# Nanobody substitutions against a DUF4258 domain-containing protein

The target is a DUF4258 domain-containing protein from Actinomycetota.

Target sequence: MVFVLERIHARHPELRAEDVAHAWEHAIVSAARSDARPFEYLAVGYDARGRLIEMVGRANENGDWVIWHAFTPPTPKARRELGLE

Starting nanobody, numbered sequentially along the chain: QVQLAESGGGLVQAGGSLRLSCAASGRTSSLDVMGWFRQAPGKERDFVAGINLINGGTYYADSVKGRFTITRDNYKNTLYLQMDSLKPEDTAVYYCKGIIVTRPPMRAEIVWGQGTLVTVSS

A model of the two together, with the target as the first chain:
């Protein structure tokens, strides 16, 4: 299951929880973050409306994802980290 | 399925050293990240050190930087934690953790070892 934190929509009203959850579940690329928190994951995926969304999350002990960051379109930093540039 | 087994814990005097091992078995090529956590009595399990198995990047909790070193043996699927300059506050059960991530869809499996006790005496 994917849990999307409410702060994402509060900061980015154009991004709803279902948009982010869809993009996460259909991520085209992902990587564990190694610069500070290796158990955190950066991913990029499309939502159901075709927007490309960058996201950061972590799996809890049940294997469910908790997503606290989402942004569209993906930043240059996220693209470099994922090897998209 | 991946299984993790820690070893190397024991009793050591302050200022001493220990090396912990975490042997991974099963479908170990699926592991993305491994790390060490510790739990002192009455406390939550705290992050100690981690390694990204894809690119080799390492990260340490501030409380152990400069004293602990995480490494792995690529051929034996074994993670190590070299612990130097040990202090009584390092006393805890040390756990090895791994994560397997697959897509699509994005799925995570968390794996823990059973733990190994480290006691640091004055």
């Amino acid at each position: 299951m994917v849990f999307v934190l409410e702060r994402i929509h509060a900061r980015h009203p154009e991004l709803r929880a279902e948009d982010v959850a869809h993009a996460w579940e259909h991520a085209i690329v992902s990587a564990a973050r190694s610069d500070a928190r290796p158990f955190e994951y950066l991913a990029v995926g499309y939502d159901a409306r075709g927007r490309l969304i960058e996201m950061v999350g972590r799996a809890n002990e049940n294997g469910d994802w908790v997503i606290w960051h989402a942004f569209t379109p993906p930043t240059p930093k996220a693209r470099r980290e994922l090897g998209l540039e | 399925q991946v299984q993790l087994a820690e070893s190397g814990g024991g009793l050591v005097q302050a200022g001493g050293s220990l090396r912990l091992s975490c042997a991974a078995s099963g479908r170990t090529s699926s592991l993305d990240v491994m790390g060490w956590f510790r739990q002192a009595p009455g406390k939550e399990r705290d992050f100690v050190a981690g390694i990204n198995l894809i690119n080799g990047g390492t990260y340490y909790a501030d409380s152990v930087k400069g004293r602990f070193t995480i490494t792995r043996d690529n051929y034996k699927n074994t993670l190590y934690l070299q612990m130097d300059s040990l202090k009584p506050e390092d006393t805890a059960v040390y756990y090895c953790k791994g994560i397997i991530v697959t897509r699509p869809p994005m799925r995570a499996e968390i794996v823990w070892g059973q733990g190994t006790l480290v006691t640091v005496s004055s």

All structures and binding effects here are computational predictions, not experimental measurements.

## G50L

The binder's Gly50, in CDR2, only grazes target Pro38. Is G50L worth synthesizing for tighter binding?

Prediction: No, it probably binds worse. Leucine packs against target Ser34 and Pro38, but its bulk may disturb the fit around this loop. The starting design stays.

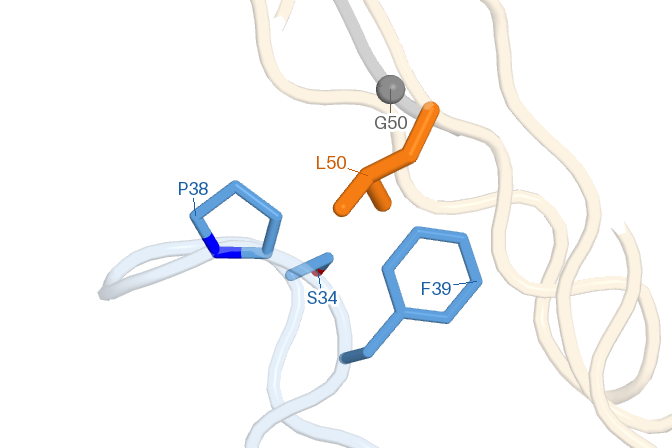
G50L near target Ser34, Pro38 and Phe39, with the old side chain gray, the new one orange and target residues blue. Throughout, dashed lines are the polar contacts of just the one model drawn; a bond that most other predictions lack is treated as absent in the text.

## Y59W

Tyr59, in the binder's CDR2, rests on target Ala36 and Pro38. Would Y59W make this a poorer binder?

Prediction: Yes, poorer than the starting design. Tryptophan hydrogen-bonds to the backbone of target Ser34 and packs on Ser34 and Pro38, but leaves Ala36. The larger ring may sit less comfortably in this setting.

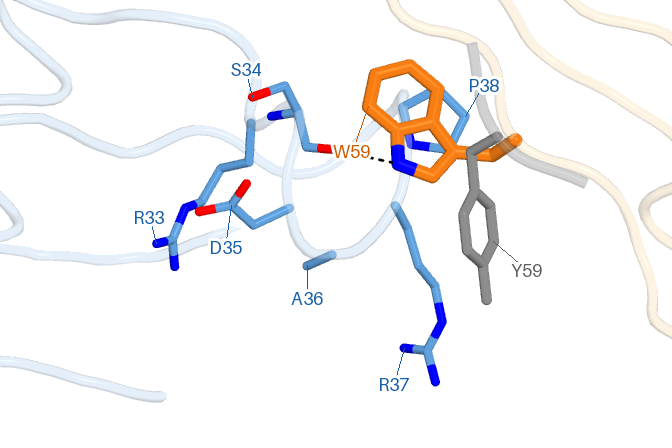
Y59W beside the target loop from Arg33 to Pro38.

## G35F

The binder's Gly35, in CDR1, lightly brushes target Phe39. What affinity change is expected for G35F?

Prediction: A large decrease. The mutant has no reliably modelled binding pose. There is probably no room for a ring between the binder's backbone and target Phe39.

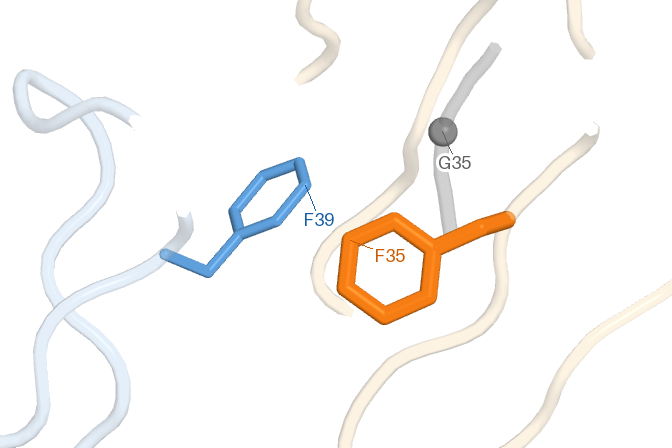
G35F near target Phe39.

## M34L+G35M+V101F+I110N

The binder's Met34 and Gly35 graze target Phe39. In CDR3, Val101 packs on target Tyr41 and Trp65, and Ile110 on Ala59 and Glu61. Does M34L+G35M+V101F+I110N weaken or strengthen binding?

Prediction: It weakens binding greatly, and no convincing pose emerges. Filling position 35 is again a suspect, but no single substitution can be blamed.

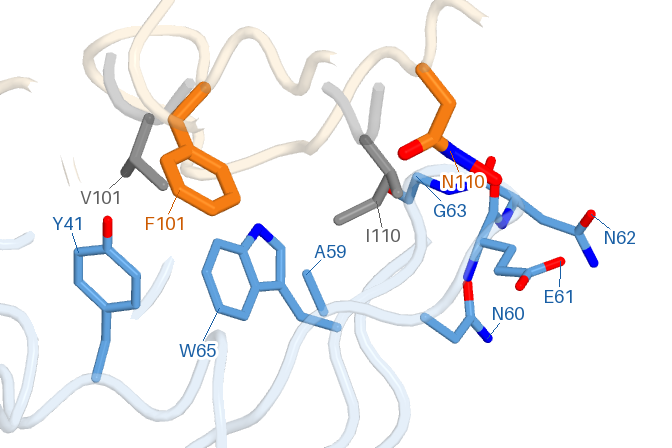
V101F+I110N among target Tyr41, Ala59, Glu61 and Trp65.

## Y59L

The binder still has Tyr59 against target Ala36 and Pro38. How would you rate Y59L for binding?

Prediction: Harmful, most likely. Leucine touches target Arg37 and Pro38 instead. A flat aromatic ring probably covers the proline better than a branched chain does.

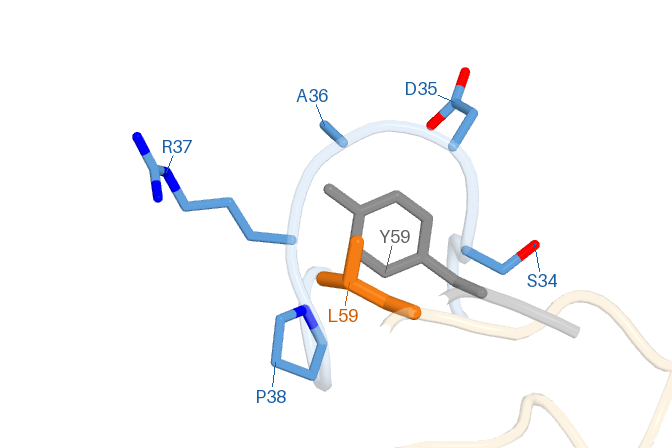
Y59L beside the target loop from Ser34 to Pro38.

## M106Q

Met106, in the binder's CDR3, nestles among target Trp24, Ala27, Ser30 and Trp65, with a backbone hydrogen bond to Trp65. Is M106Q worth making for a tighter complex?

Prediction: No, binding is probably weaker. Glutamine trades those contacts for packing on target Glu25 and a hydrogen bond to its backbone. Binder Pro105 gains contacts with target Trp24 and Ala27, while binder Arg103 loses its bond to target Ser30. The polar amide seems ill suited to this largely hydrophobic site.

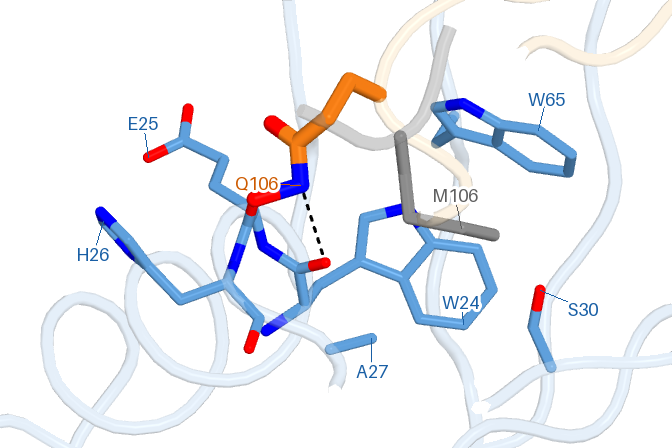
M106Q among target Trp24, Glu25, Ala27, Ser30 and Trp65.

## D32E

The binder's Asp32, in CDR1, hydrogen-bonds to target Tyr41. Suppose D32E were present: would binding suffer?

Prediction: No, it improves. Glutamate keeps the bond and also packs against Tyr41, probably thanks to its extra methylene. This mutant becomes the best design so far, and later substitutions build on it.

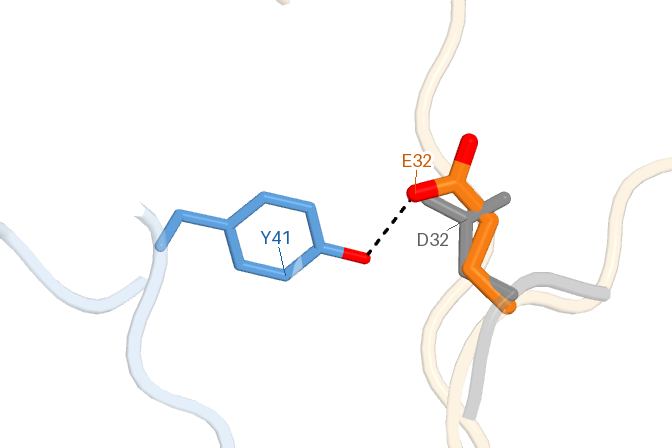
D32E beside target Tyr41.

## N52S

Asn52, in the binder's CDR2, hydrogen-bonds to the backbone of target Ala32. What should N52S do to affinity?

Prediction: A large decrease. Serine hardly reaches Ala32, and binder Ile99 loses contact with target Tyr41. The shorter side chain apparently cannot span the gap to the target's backbone.

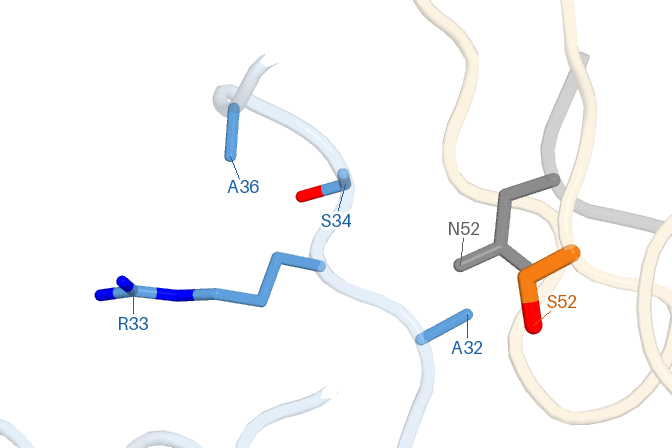
N52S near target Ala32, Arg33, Ser34 and Ala36.

## Y59I

In the best design so far, Tyr59 lies against target Arg37 and Pro38. Does Y59I weaken or strengthen binding?

Prediction: It weakens it. Isoleucine touches target Ala36, Arg37 and Pro38. Binder Val33 and Met106 gain contact with target Tyr41, but binder Ile99 loses it, and binder Lys97 leaves target Phe39. As with leucine, a branched chain seems a poor replacement for the ring.

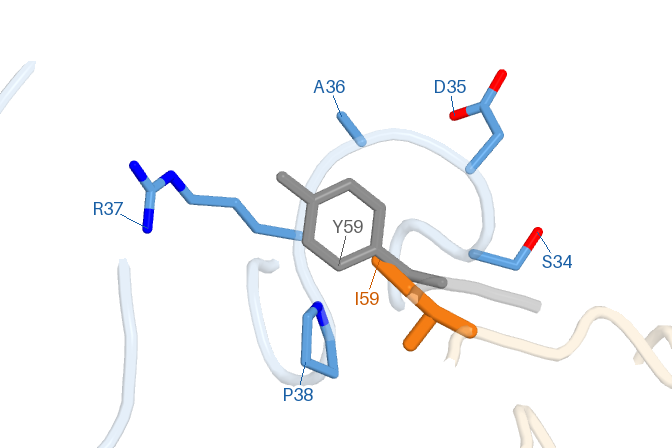
Y59I beside the target loop from Ser34 to Pro38.

## R103K

Arg103, in the binder's CDR3, hydrogen-bonds to target Ser30. How does R103K rate as a modification?

Prediction: Very harmful, most likely. Lysine keeps both the positive charge and the bond, so the contacts do not explain the loss. Arginine's broad, flat guanidinium group may matter.

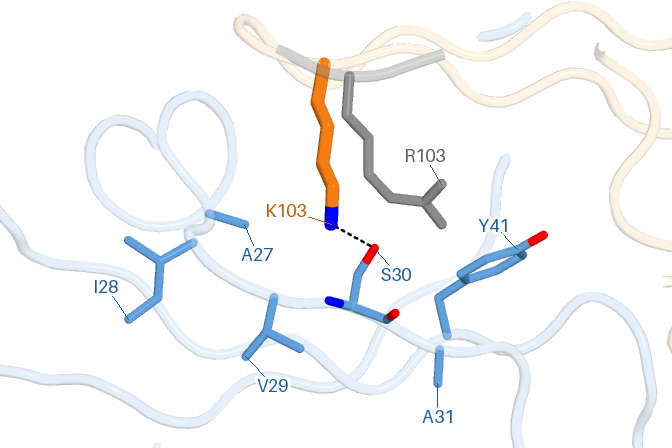
R103K near target Ala27 to Ala31 and Tyr41.

## V101I

The binder's Val101 sits against target Tyr41 and Trp65. Is V101I worth synthesizing to tighten binding?

Prediction: No, it probably binds worse. Isoleucine touches the same two rings, so the contacts offer no explanation. The space may simply be snug for valine.

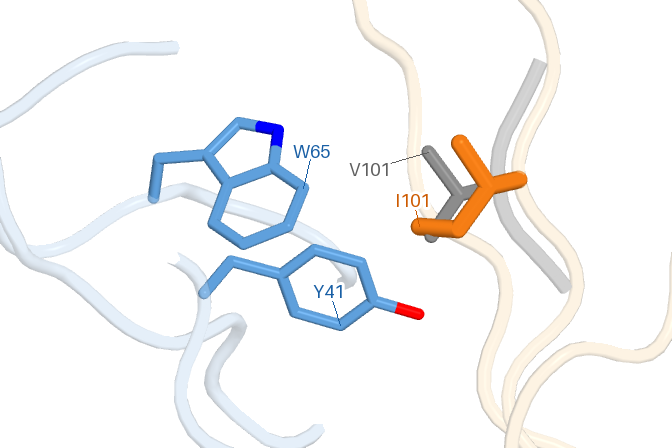
V101I beside target Tyr41 and Trp65.

## S30G+Y59W+P105N+I110Y

The binder's Ser30, in CDR1, has no stable target contact. Its Tyr59 packs on target Arg37 and Pro38, its Pro105 grazes Glu25, and its Ile110 touches Glu61. Would S30G+Y59W+P105N+I110Y make a poorer binder?

Prediction: No, a better one. Gly30 and Asn105 add no contacts. Trp59 hydrogen-bonds to the backbone of target Ser34 and Ala36 and packs on Ser34 and Pro38. Tyr110 spreads over target Phe39, Ala59, Asn60 and Glu61, bonding to the backbone of Ala59. The two rings plausibly help, but this mutant cannot apportion credit, and Y59W alone was unfavorable in the starting design. All four substitutions enter the best design so far.

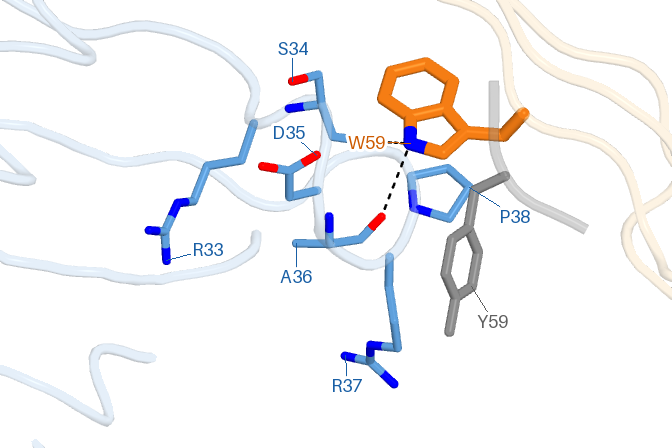
Y59W, one of the four substitutions, beside target Arg33 to Pro38.

## Y110I

The binder's Tyr110 now covers target Phe39 and Ala59 to Glu61. What affinity change is expected from the reversion Y110I?

Prediction: A decrease. Isoleucine keeps only the Glu61 contact, and a new one between binder Ala108 and target Gly63 does not compensate. This isolates a contribution from tyrosine, probably through its broad ring and its bond to the target's backbone.

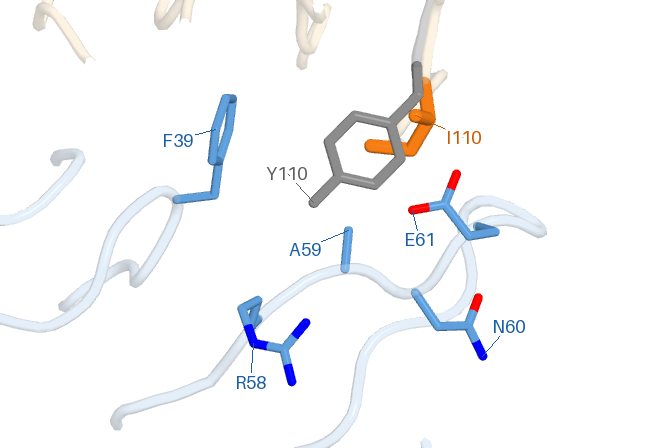
Y110I near target Phe39 and Arg58 to Glu61.

## P104V

Pro104, in the binder's CDR3, skims the target from Trp24 to Ala27. Does P104V weaken or strengthen binding?

Prediction: It weakens it. Valine grazes only target Glu25, and binder Met106 loses its packing on target Trp65. Proline's rigidity may hold the loop in a shape that seats Met106.

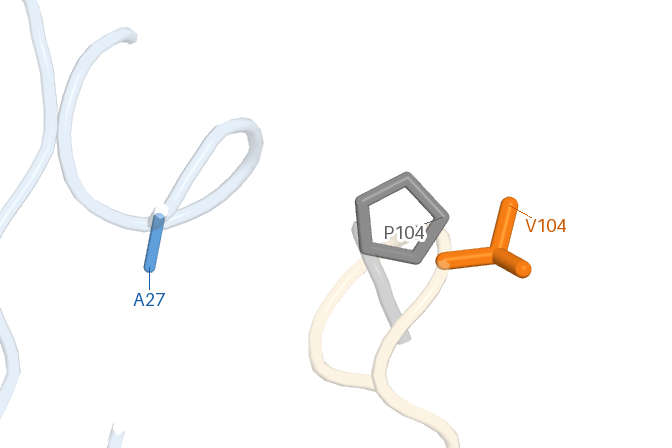
P104V near target Ala27.

## W59I+R103I+N105Y+Y110L

The binder's Trp59 grips the target loop from Ser34 to Pro38, its Arg103 bonds to Ser30, its Asn105 grazes Glu25, and its Tyr110 covers Phe39 and Ala59 to Glu61. How would you rate W59I+R103I+N105Y+Y110L?

Prediction: Harmful, most likely. Ile59 packs on target Ala36 and Pro38, Ile103 on Ala27 and Val29, and Leu110 on Asn60, all without the former hydrogen bonds. Tyr105 gains packing and a backbone-to-backbone bond with target Glu25. The losses probably outweigh this gain, though the individual effects cannot be separated.

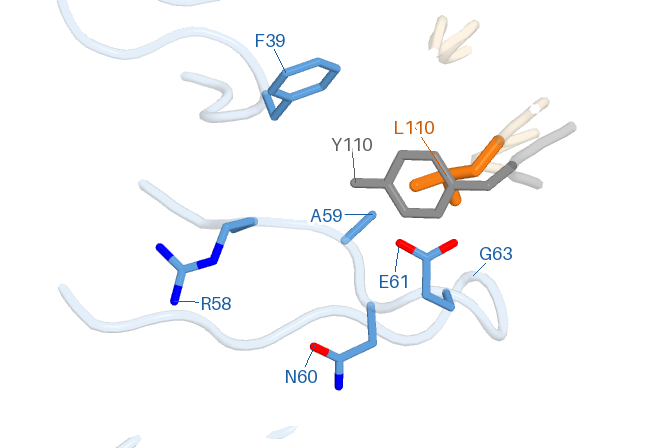
Y110L, one of the four substitutions, near target Phe39, Arg58 to Glu61 and Gly63.

## Y110R

The binder retains Tyr110 against target Phe39, Ala59, Asn60 and Glu61. Is Y110R worth making for tighter binding?

Prediction: No, it probably binds far worse, and no dependable pose is found. Although target Glu61 offers an opposite charge, a flexible, charged chain seems unable to replace the ring.

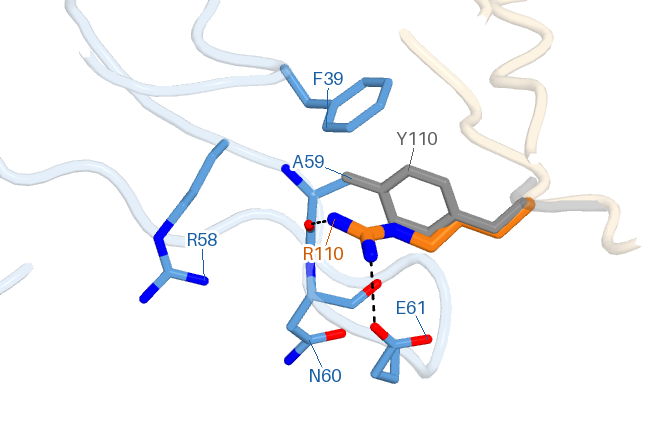
Y110R near target Phe39 and Arg58 to Glu61.

## Y110P

The binder's Tyr110 also hydrogen-bonds to the backbone of target Ala59. Suppose Y110P were present: would this be a poorer binder?

Prediction: Yes, a poorer one. Proline touches only target Glu61 and Gly63. Binder Val33 replaces Glu32 in packing on target Tyr41, and binder Ala108 meets target Gly63. Proline is probably too compact to cover tyrosine's patch.

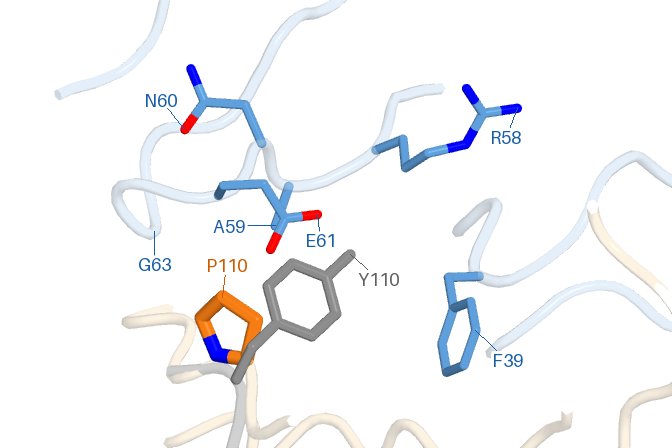
Y110P near target Phe39, Arg58 to Glu61 and Gly63.

## N55D

Asn55, in the binder's CDR2, makes no lasting contact with the target. What is the expected affinity change for N55D?

Prediction: An increase. Aspartate hydrogen-bonds to target Ser34, probably because a carboxylate is a stronger acceptor than an amide. The substitution joins the best design so far.

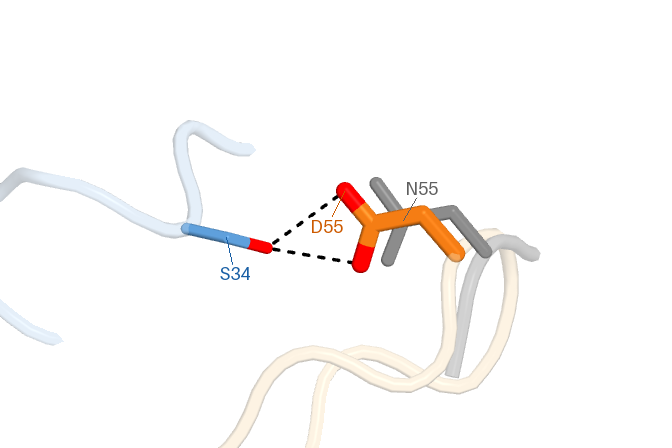
N55D beside target Ser34.

## R103D

The binder's Arg103 still hydrogen-bonds to target Ser30. Does R103D weaken or strengthen binding?

Prediction: It weakens it greatly. Aspartate makes no stable target contact, although binder Trp112 gains packing on target Glu61. Shorter reach and reversed charge may both hurt, but the lysine mutant suggests that positive charge alone is not enough.

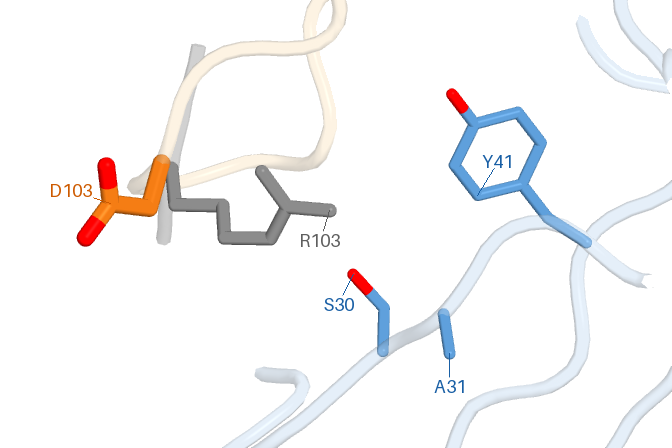
R103D near target Ser30, Ala31 and Tyr41.

## The resulting design

The best design overall carries S30G+D32E+N55D+Y59W+P105N+I110Y. It has a confidently modelled interface and is predicted to bind far better than the starting nanobody.

Final sequence: QVQLAESGGGLVQAGGSLRLSCAASGRTSGLEVMGWFRQAPGKERDFVAGINLIDGGTWYADSVKGRFTITRDNYKNTLYLQMDSLKPEDTAVYYCKGIIVTRPNMRAEYVWGQGTLVTVSS

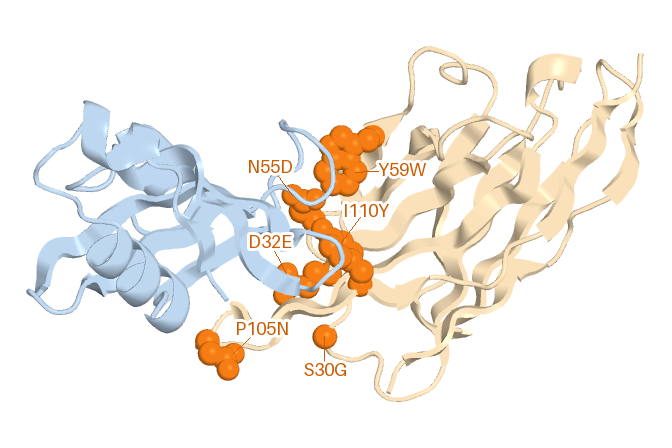
The final complex, with the target pale blue, the binder pale orange and the side chains that differ from the start as orange spheres.

## What this target wants

Along the target's Ala32 to Pro38 stretch, the predictions favor hydrogen bonds from CDR2: Asn52 to Ala32 and Ser34, and Asp55 to Ser34. They also favor an aromatic residue at binder position 59, over target Pro38. Tyrosine does better there in the starting design, and tryptophan is carried forward only alongside other substitutions.

Target Phe39 is surrounded by binder Val33, Phe37, Lys97, Ile99 and Tyr110. Tyrosine is preferred at 110, where it also reaches the backbone of target Ala59, while binder Lys97 and Trp112 make polar contacts with target Glu61. Against target Tyr41, the models prefer glutamate at binder position 32 and a compact valine at 101. Further along CDR3, they favor Arg103 for target Ser30, a rigid Pro104, and a hydrophobic Met106 against target Trp24 and Trp65.

The predictions argue against adding bulk at binder Gly35 or Gly50, shortening Asn52, making position 106 polar, and replacing the rings at 59 or 110 with nonaromatic side chains. Even conservative swaps such as R103K and V101I are predicted to cost affinity while keeping their contacts.